# Mutational analysis of a nanobody designed against a Zobellella metal-binding protein

Target, a Zobellella metal-binding protein or one domain of it: MVQQRRLFNPETEMTHAHDLLHTLLAHARPVPATHIHAFVAERFGKAARFCTCSHQDLSLDELLPIMQAKGKLVLTEQGWQLNFAEVCAH

Starting nanobody (VHH): QVQLVESGGGMVQPGGSLRLSCAASGFISDDDIMSWVRRAPGKGPEWVSTISVSSGTINYADSVKGRFTISRDNAKNTLYLQMNSLKPEDTALYYCAALIYDDGELHWGQGTQVTVSS

Backbone model:
Amino acid sequence: MVQQRRLFNPETEMTHAHDLLHTLLAHARPVPATHIHAFVAERFGKAARFCTCSHQDLSLDELLPIMQAKGKLVLTEQGWQLNFAEVCAH
Amino acid sequence: QVQLVESGGGMVQPGGSLRLSCAASGFISDDDIMSWVRRAPGKGPEWVSTISVSSGTINYADSVKGRFTISRDNAKNTLYLQMNSLKPEDTALYYCAALIYDDGELHWGQGTQVTVSS
């Protein structure tokens, strides 16, 4: 029932996934997987909830796989960063 | 839709300077982040510099700090990269990139070639 408690907080301001993409781009270096939650909490708050054009009320742990699957982010040994491989598309 | 066209590349001797321009067509707002990315022969893309007007930040890769300066002229819808004290390792195809807030897409130009050799 944890999911239902999240649905009962309509006053929570949601952060669009584009804001996270812009923040990672401006940071300009990978954010280690062990630090990504602290990094995000510093900039968006510990209670931040995220949305995309097609998803609402996401945790960071729910958002990151979605952004990775869409090809927006990659996770390497150095951490999370924007996916620059699109420049190399054939 | 946004289109980006880079210019200002060329051949220069080590220690020389070049100024790259990236003309954007279409709507670019203060919420959009613009970057320079380069690709040296036989290598993957390397981020060079980013400017964000909305957050008031400018960042550089360590390899170019103190030598390169990014700037943006919103009235002309143009991004610049001033490159000073150029080195042979700066030889690359330089791309302008824009991360558009409204669609979350990273848009790229076709690149402008910079060649630094003695």

The site has two main parts. Around the target helix carrying H18, D19, L21, H22 and L25, the nanobody places I33 from CDR1 and L99 and Y101 from CDR3. Against target F84, V87 and C88, it places L106 and several framework residues. At the margins, binder N59 hydrogen-bonds to the backbone of target A26, and binder E105 forms a salt bridge with target K72.

Residues belong to the binder unless identified as the target's, and numbering is sequential rather than antibody-specific. Each trial modifies the best design so far, called the template. All structures and binding effects are computed, and none has been tested experimentally.

## Trial 1: G104Q

G104Q in CDR3 is predicted to impair binding and is not kept. The glycine makes backbone hydrogen bonds with target H18 and K72, whereas the variant cannot be placed reliably. The loop may need glycine's small size or conformational freedom.

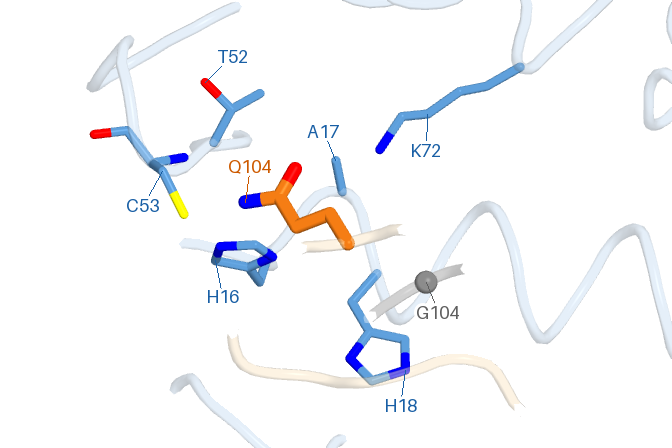
G104Q is shown with the old residue in gray, the new in orange, and target residues including H18 and K72 in blue. Only one of the repeated predictions is pictured each time, with dashes for its possible hydrogen bonds; the text follows the consensus of the predictions, so the two can differ.

## Trial 2: L99F

With L99F in CDR3, computed binding goes up sharply, and the variant becomes the template. Both side chains lie against target L21, H22 and L25, so the larger aromatic ring probably fills the same patch better. Binder T57 also gains a hydrogen bond to the backbone of target A26.

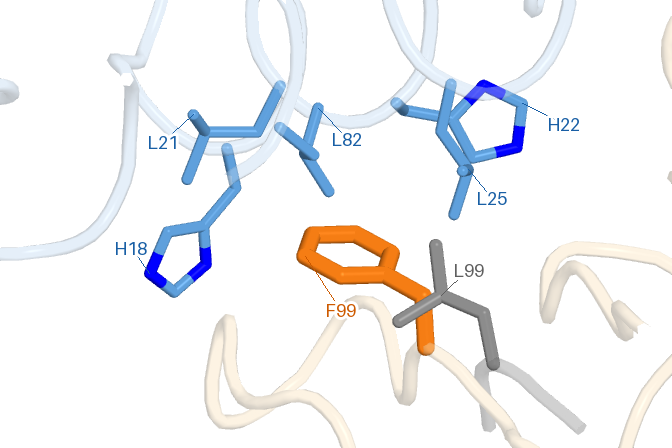
L99F appears beside target L21, H22 and L25.

## Trial 3: F99K and L106F

The modelled interface deteriorates severely with F99K and L106F, so the template stands. F99 covers the target helix and L106 contacts target L82 and F84, but the variant has no dependable pose. Burying lysine's charge among leucines is a plausible cause, although the two mutations are not separated here.

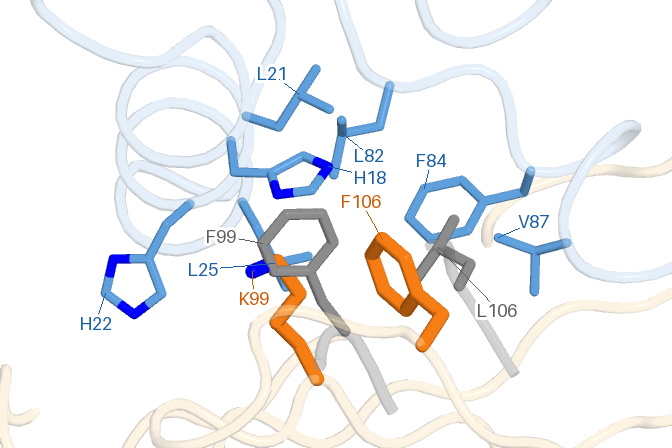
F99K and L106F are shown with target L21, H22, L25, L82 and F84.

## Trial 4: I33V, S52N and Y101F

Together, I33V, S52N and Y101F are expected to reduce affinity greatly and are discarded. In the template, I33 rests on target H22, L25 and A26, S52 in CDR2 grazes target H22 and A26, and Y101 hydrogen-bonds to target D19. The variant's placement is uncertain. Shortening I33 and removing the tyrosine hydroxyl could both contribute.

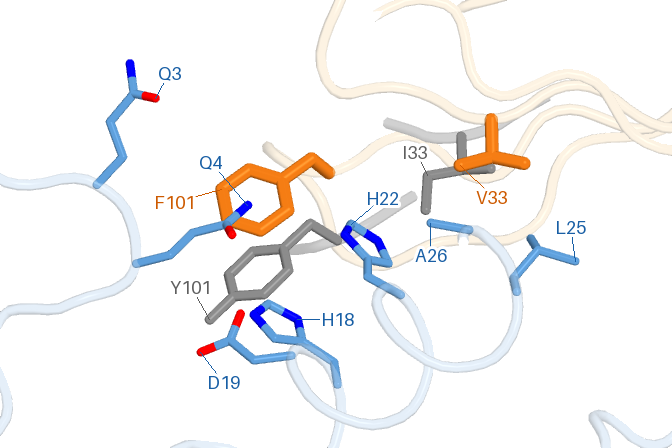
Y101F and I33V appear with target H18, D19, H22, L25 and A26.

## Trial 5: Y101Q

Computed binding goes down steeply with Y101Q, and tyrosine stays. Y101 lies against target R6, H18, D19 and H22, hydrogen-bonding to D19 and, through the backbone, to H18. Glutamine only skims target H18, D19 and H22, suggesting that a flexible polar side chain cannot replace the ring's broad surface.

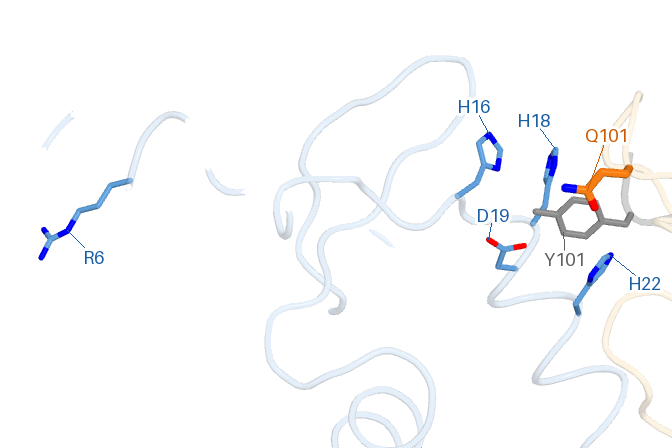
Y101Q is shown among target R6, H18, D19 and H22.

## Trial 6: D102Y

D102Y in CDR3 is predicted to improve binding and joins the template. Aspartate and tyrosine both make only marginal contact with target H18, so the local contacts do not explain the gain. Elsewhere, Y60 acquires a backbone hydrogen bond with target R29.

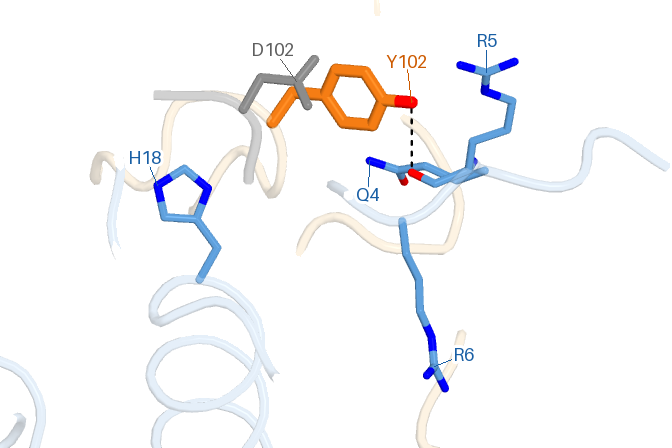
D102Y appears with target Q4, R5, R6 and H18.

## Trial 7: S52V and L106F

The modelled interface improves with S52V and L106F, and both are carried forward. Valine settles against target A26, which serine only brushed. F106 keeps leucine's contacts with target L82 and F84 and also reaches target L25, bridging the two parts of the site. The added nonpolar packing may outweigh the loss of an S54 hydrogen bond to target H22 and an F99 contact with target L82.

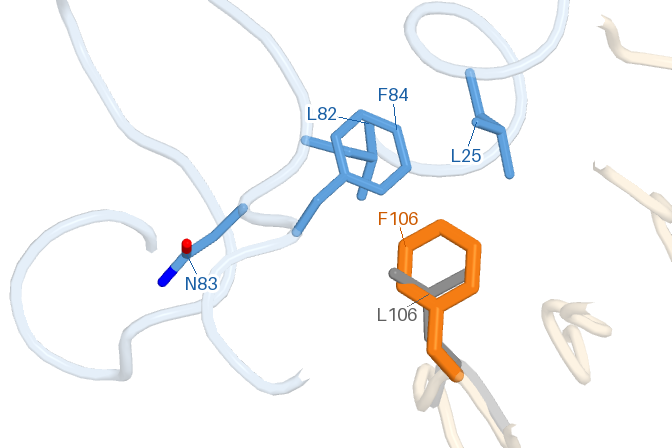
L106F is shown with target L25, L82 and F84.

## Trial 8: T50M, N59W and F106W

Combining T50M, N59W and F106W is predicted to impair binding severely, leaving the template unchanged. In CDR2, T50 lightly touches target L25 and N59 hydrogen-bonds to the backbone of target A26, while F106 in CDR3 sits against target L25, L82 and F84. No reliable pose emerges for the variant. All three replacements are larger, so crowding is possible, as is loss of the N59 bond.

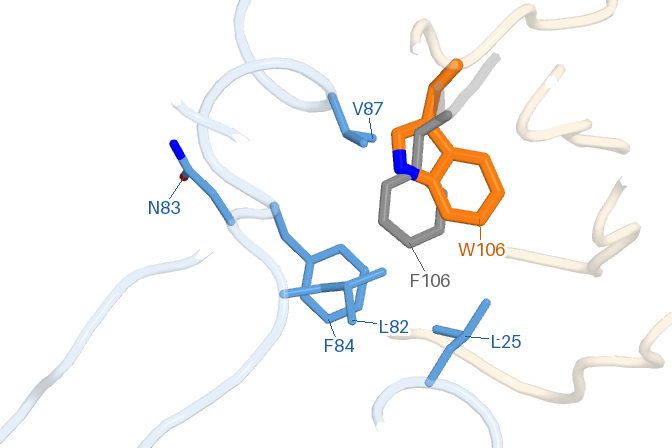
F106W appears near target L25, L82, F84 and V87.

## Trial 9: I33P

I33P in CDR1 is expected to reduce affinity substantially and is rejected. Isoleucine fits against target H22, L25 and A26, while the proline variant has no well-defined placement. Proline's shorter reach and constrained backbone may disturb this fit.

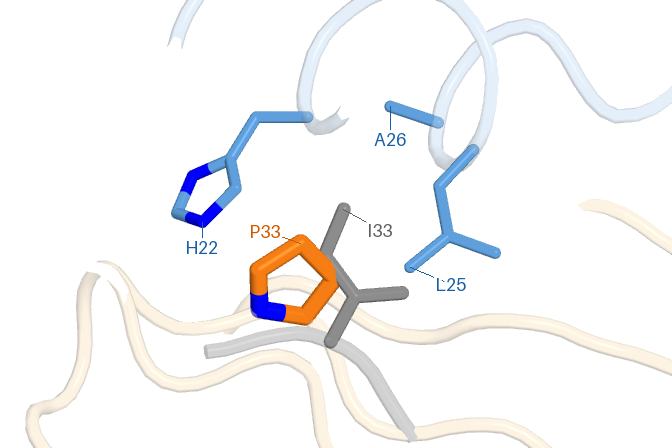
I33P is shown beside target H22, L25 and A26.

## Trial 10: S55L and F106L

With S55L and F106L, computed binding goes down, and neither is retained. Position 55 in CDR2 goes from no stable contact to a glancing one with target H22 and A26. Leucine at 106 still meets target L82 and F84 but loses target L25, consistent with a benefit from phenylalanine's longer reach.

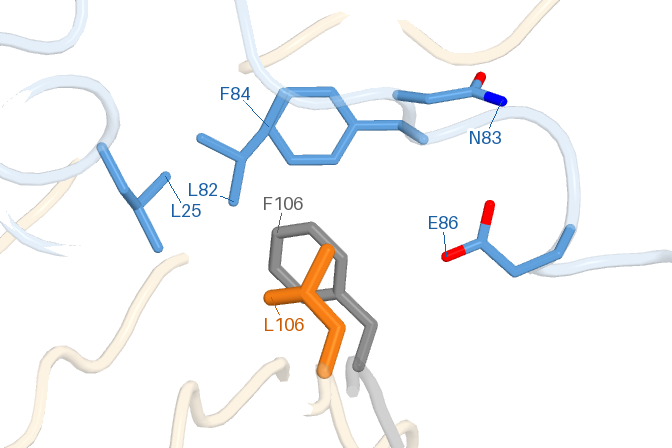
F106L appears with target L25, L82 and F84.

## Trial 11: S54Q, F99W and D103E

S54Q, F99W and D103E together are expected to enhance affinity and form the new template. W99 retains target L21, H22 and L25 and adds target H18. Position 54 still lacks a stable contact, and position 103 remains at the fringe of target H18 and K72. Meanwhile, V37 gains contact with target V87, and Y102 loses a backbone hydrogen bond with target H18. The larger ring is a plausible contributor, but its effect is not isolated.

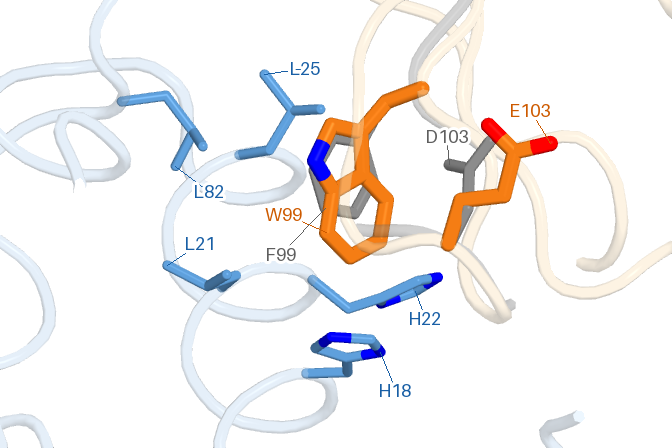
F99W and D103E are shown with target H18, L21, H22 and L25.

## Trial 12: D31V

The modelled interface deteriorates markedly with D31V in CDR1, so aspartate remains. Its backbone hydrogen bond with target H22 disappears, and valine finds no lasting contact. Hydrogen bonds form from D32 to target H22 and from Y60 to target R29, and P45 reaches target V87. However, V37 and A97 lose target V87, and Y95 loses target C88. Such scattered changes suggest that the nanobody sits differently.

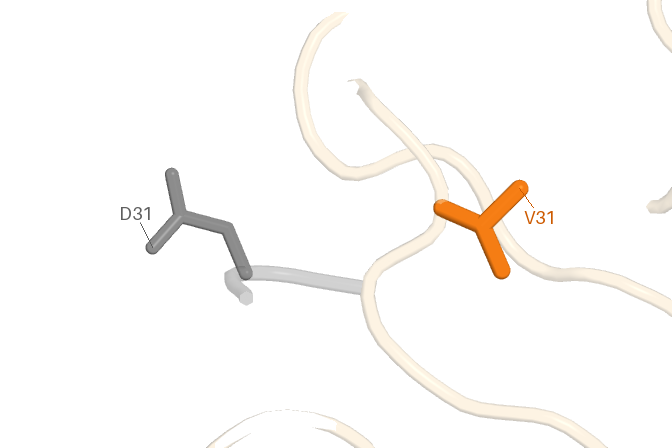
D31V is shown with the old binder laid onto the new pose and no target residue near enough to draw.

## Trial 13: W99D, Y102S and E105D

Computed binding goes far down with W99D, Y102S and E105D, and all are dropped. In the template, W99 covers the target helix, Y102 grazes target H18, and E105 pairs with target K72 while lying near the like-charged target E86. The variant cannot be positioned with confidence. A small charged residue probably suits the patch under W99 poorly, and shortening E105 may strain its salt bridge.

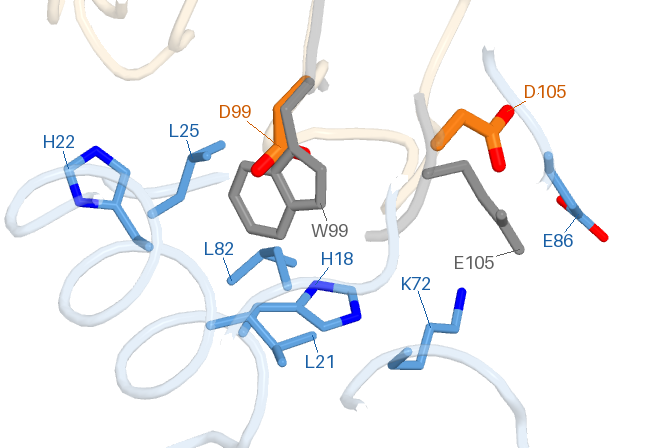
W99D and E105D are laid onto the template's pose near target H18, H22, L25, K72 and E86.

## Trial 14: I33L and G104N

I33L with G104N is predicted to impair binding greatly, and the template is retained. I33 contacts target H22, L25 and A26, and G104 makes a backbone hydrogen bond with target K72, but the variant's contacts are unresolved. Altered branching at 33, the loss of glycine, or both could be responsible.

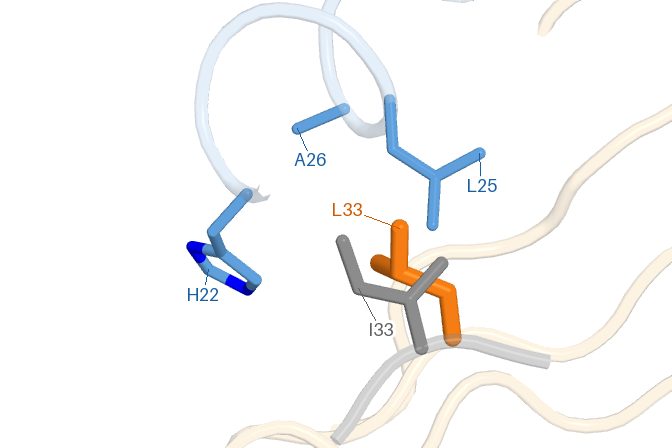
I33L appears beside target H22, L25 and A26.

## Trial 15: W99L and E103D

Restoring two starting residues through W99L and E103D is expected to reduce affinity sharply, so neither is adopted. W99 spans target H18, L21, H22 and L25, whereas E103 scarcely meets target H18 and K72. The variant lacks a trustworthy pose. Given trial 2, loss of the aromatic ring is the likelier cause.

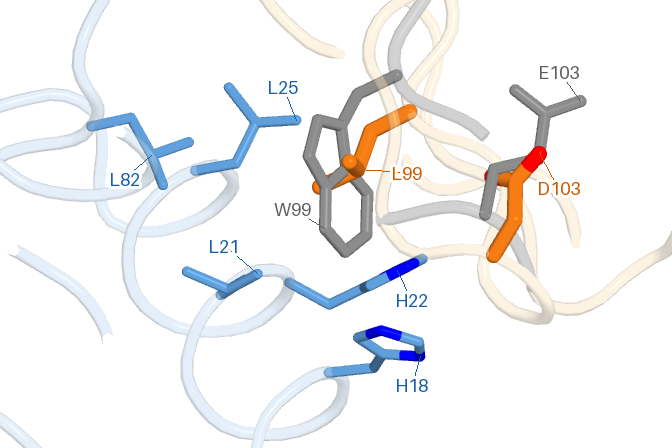
W99L and E103D are shown with target H18, L21, H22 and L25.

## Trial 16: S35E, Y101F and G104M

Under S35E, Y101F and G104M, the modelled interface deteriorates severely, and the template stays. S35 in CDR1 brushes target L25, Y101 hydrogen-bonds to target D19, and G104 has its backbone bond with target K72. With no reliable pose for the variant, possible causes include a charge near leucine, the missing hydroxyl and a bulkier loop.

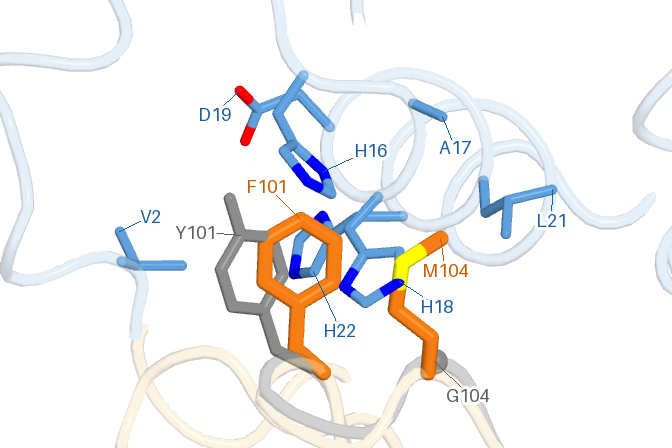
Y101F and G104M are laid onto the template's pose near target H16, H18, D19 and H22.

## Trial 17: Y102G

Y102G sends computed binding down steeply and is not kept. Either residue makes only slight contact with target H18. Elsewhere, N59 loses its hydrogen bond to target A26, V37 loses target V87, and Y95 loses target C88. New contacts link P45, T50 and Y60 to target V87, A28 and R29, respectively. Local contacts do not explain the decline, though glycine may loosen CDR3.

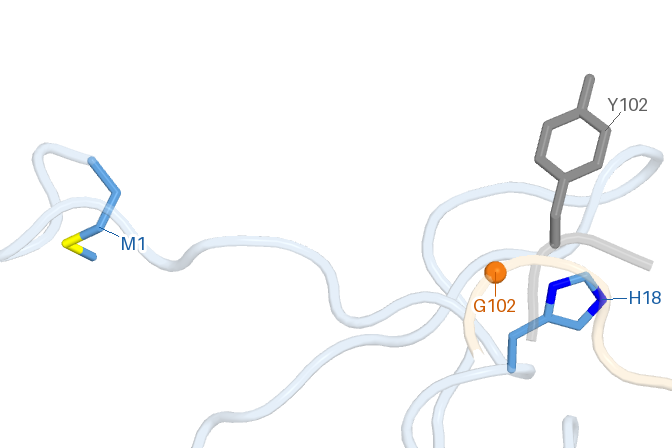
Y102G appears with target M1 and H18.

## Final design

The best design is the template from trial 11, with predicted binding far better than the start and a confidently modelled interface. It carries S52V, S54Q, L99W, D102Y, D103E and L106F.

Final nanobody: QVQLVESGGGMVQPGGSLRLSCAASGFISDDDIMSWVRRAPGKGPEWVSTIVVQSGTINYADSVKGRFTISRDNAKNTLYLQMNSLKPEDTALYYCAAWIYYEGEFHWGQGTQVTVSS

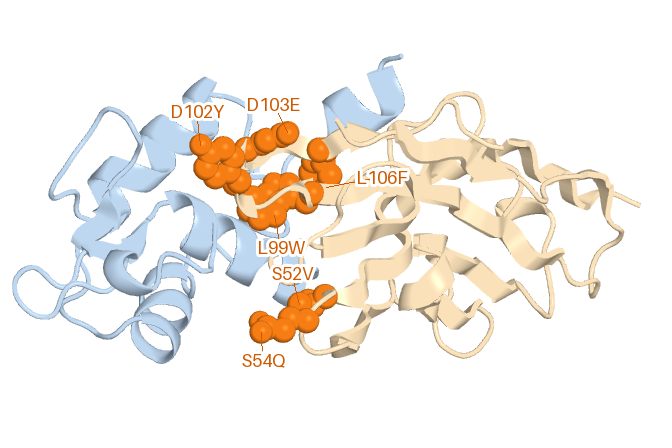
The final complex shows the target in pale blue, the binder in pale orange, and side chains that differ from the start as orange spheres.

## What the target wants from a binder

The predictions favor aromatic CDR3 side chains against the target helix: tryptophan or phenylalanine at 99, tyrosine at 101 to pack and hydrogen-bond to target D19, and phenylalanine at 106 to link target L25 and F84. Tyrosine is also preferred at 102, despite little direct contact. Support for W99, F106 and V52 comes from combined mutations, and Q54 and E103 have no demonstrated benefit of their own.

Around this core, the favored design sets I33 and V52 against target A26, covers target F84, V87 and C88 with mostly nonpolar framework residues, and pairs D62 and E105 with target R29 and K72. It also retains hydrogen bonds from D31, N59 and G104.

The predictions argue against charged or smaller residues at 99, glutamine at 101, glycine at 102, valine at 31 and simultaneous enlargement of 50, 59 and 106. Every tested variant that replaces I33 or G104 also fares worse, so both are best preserved.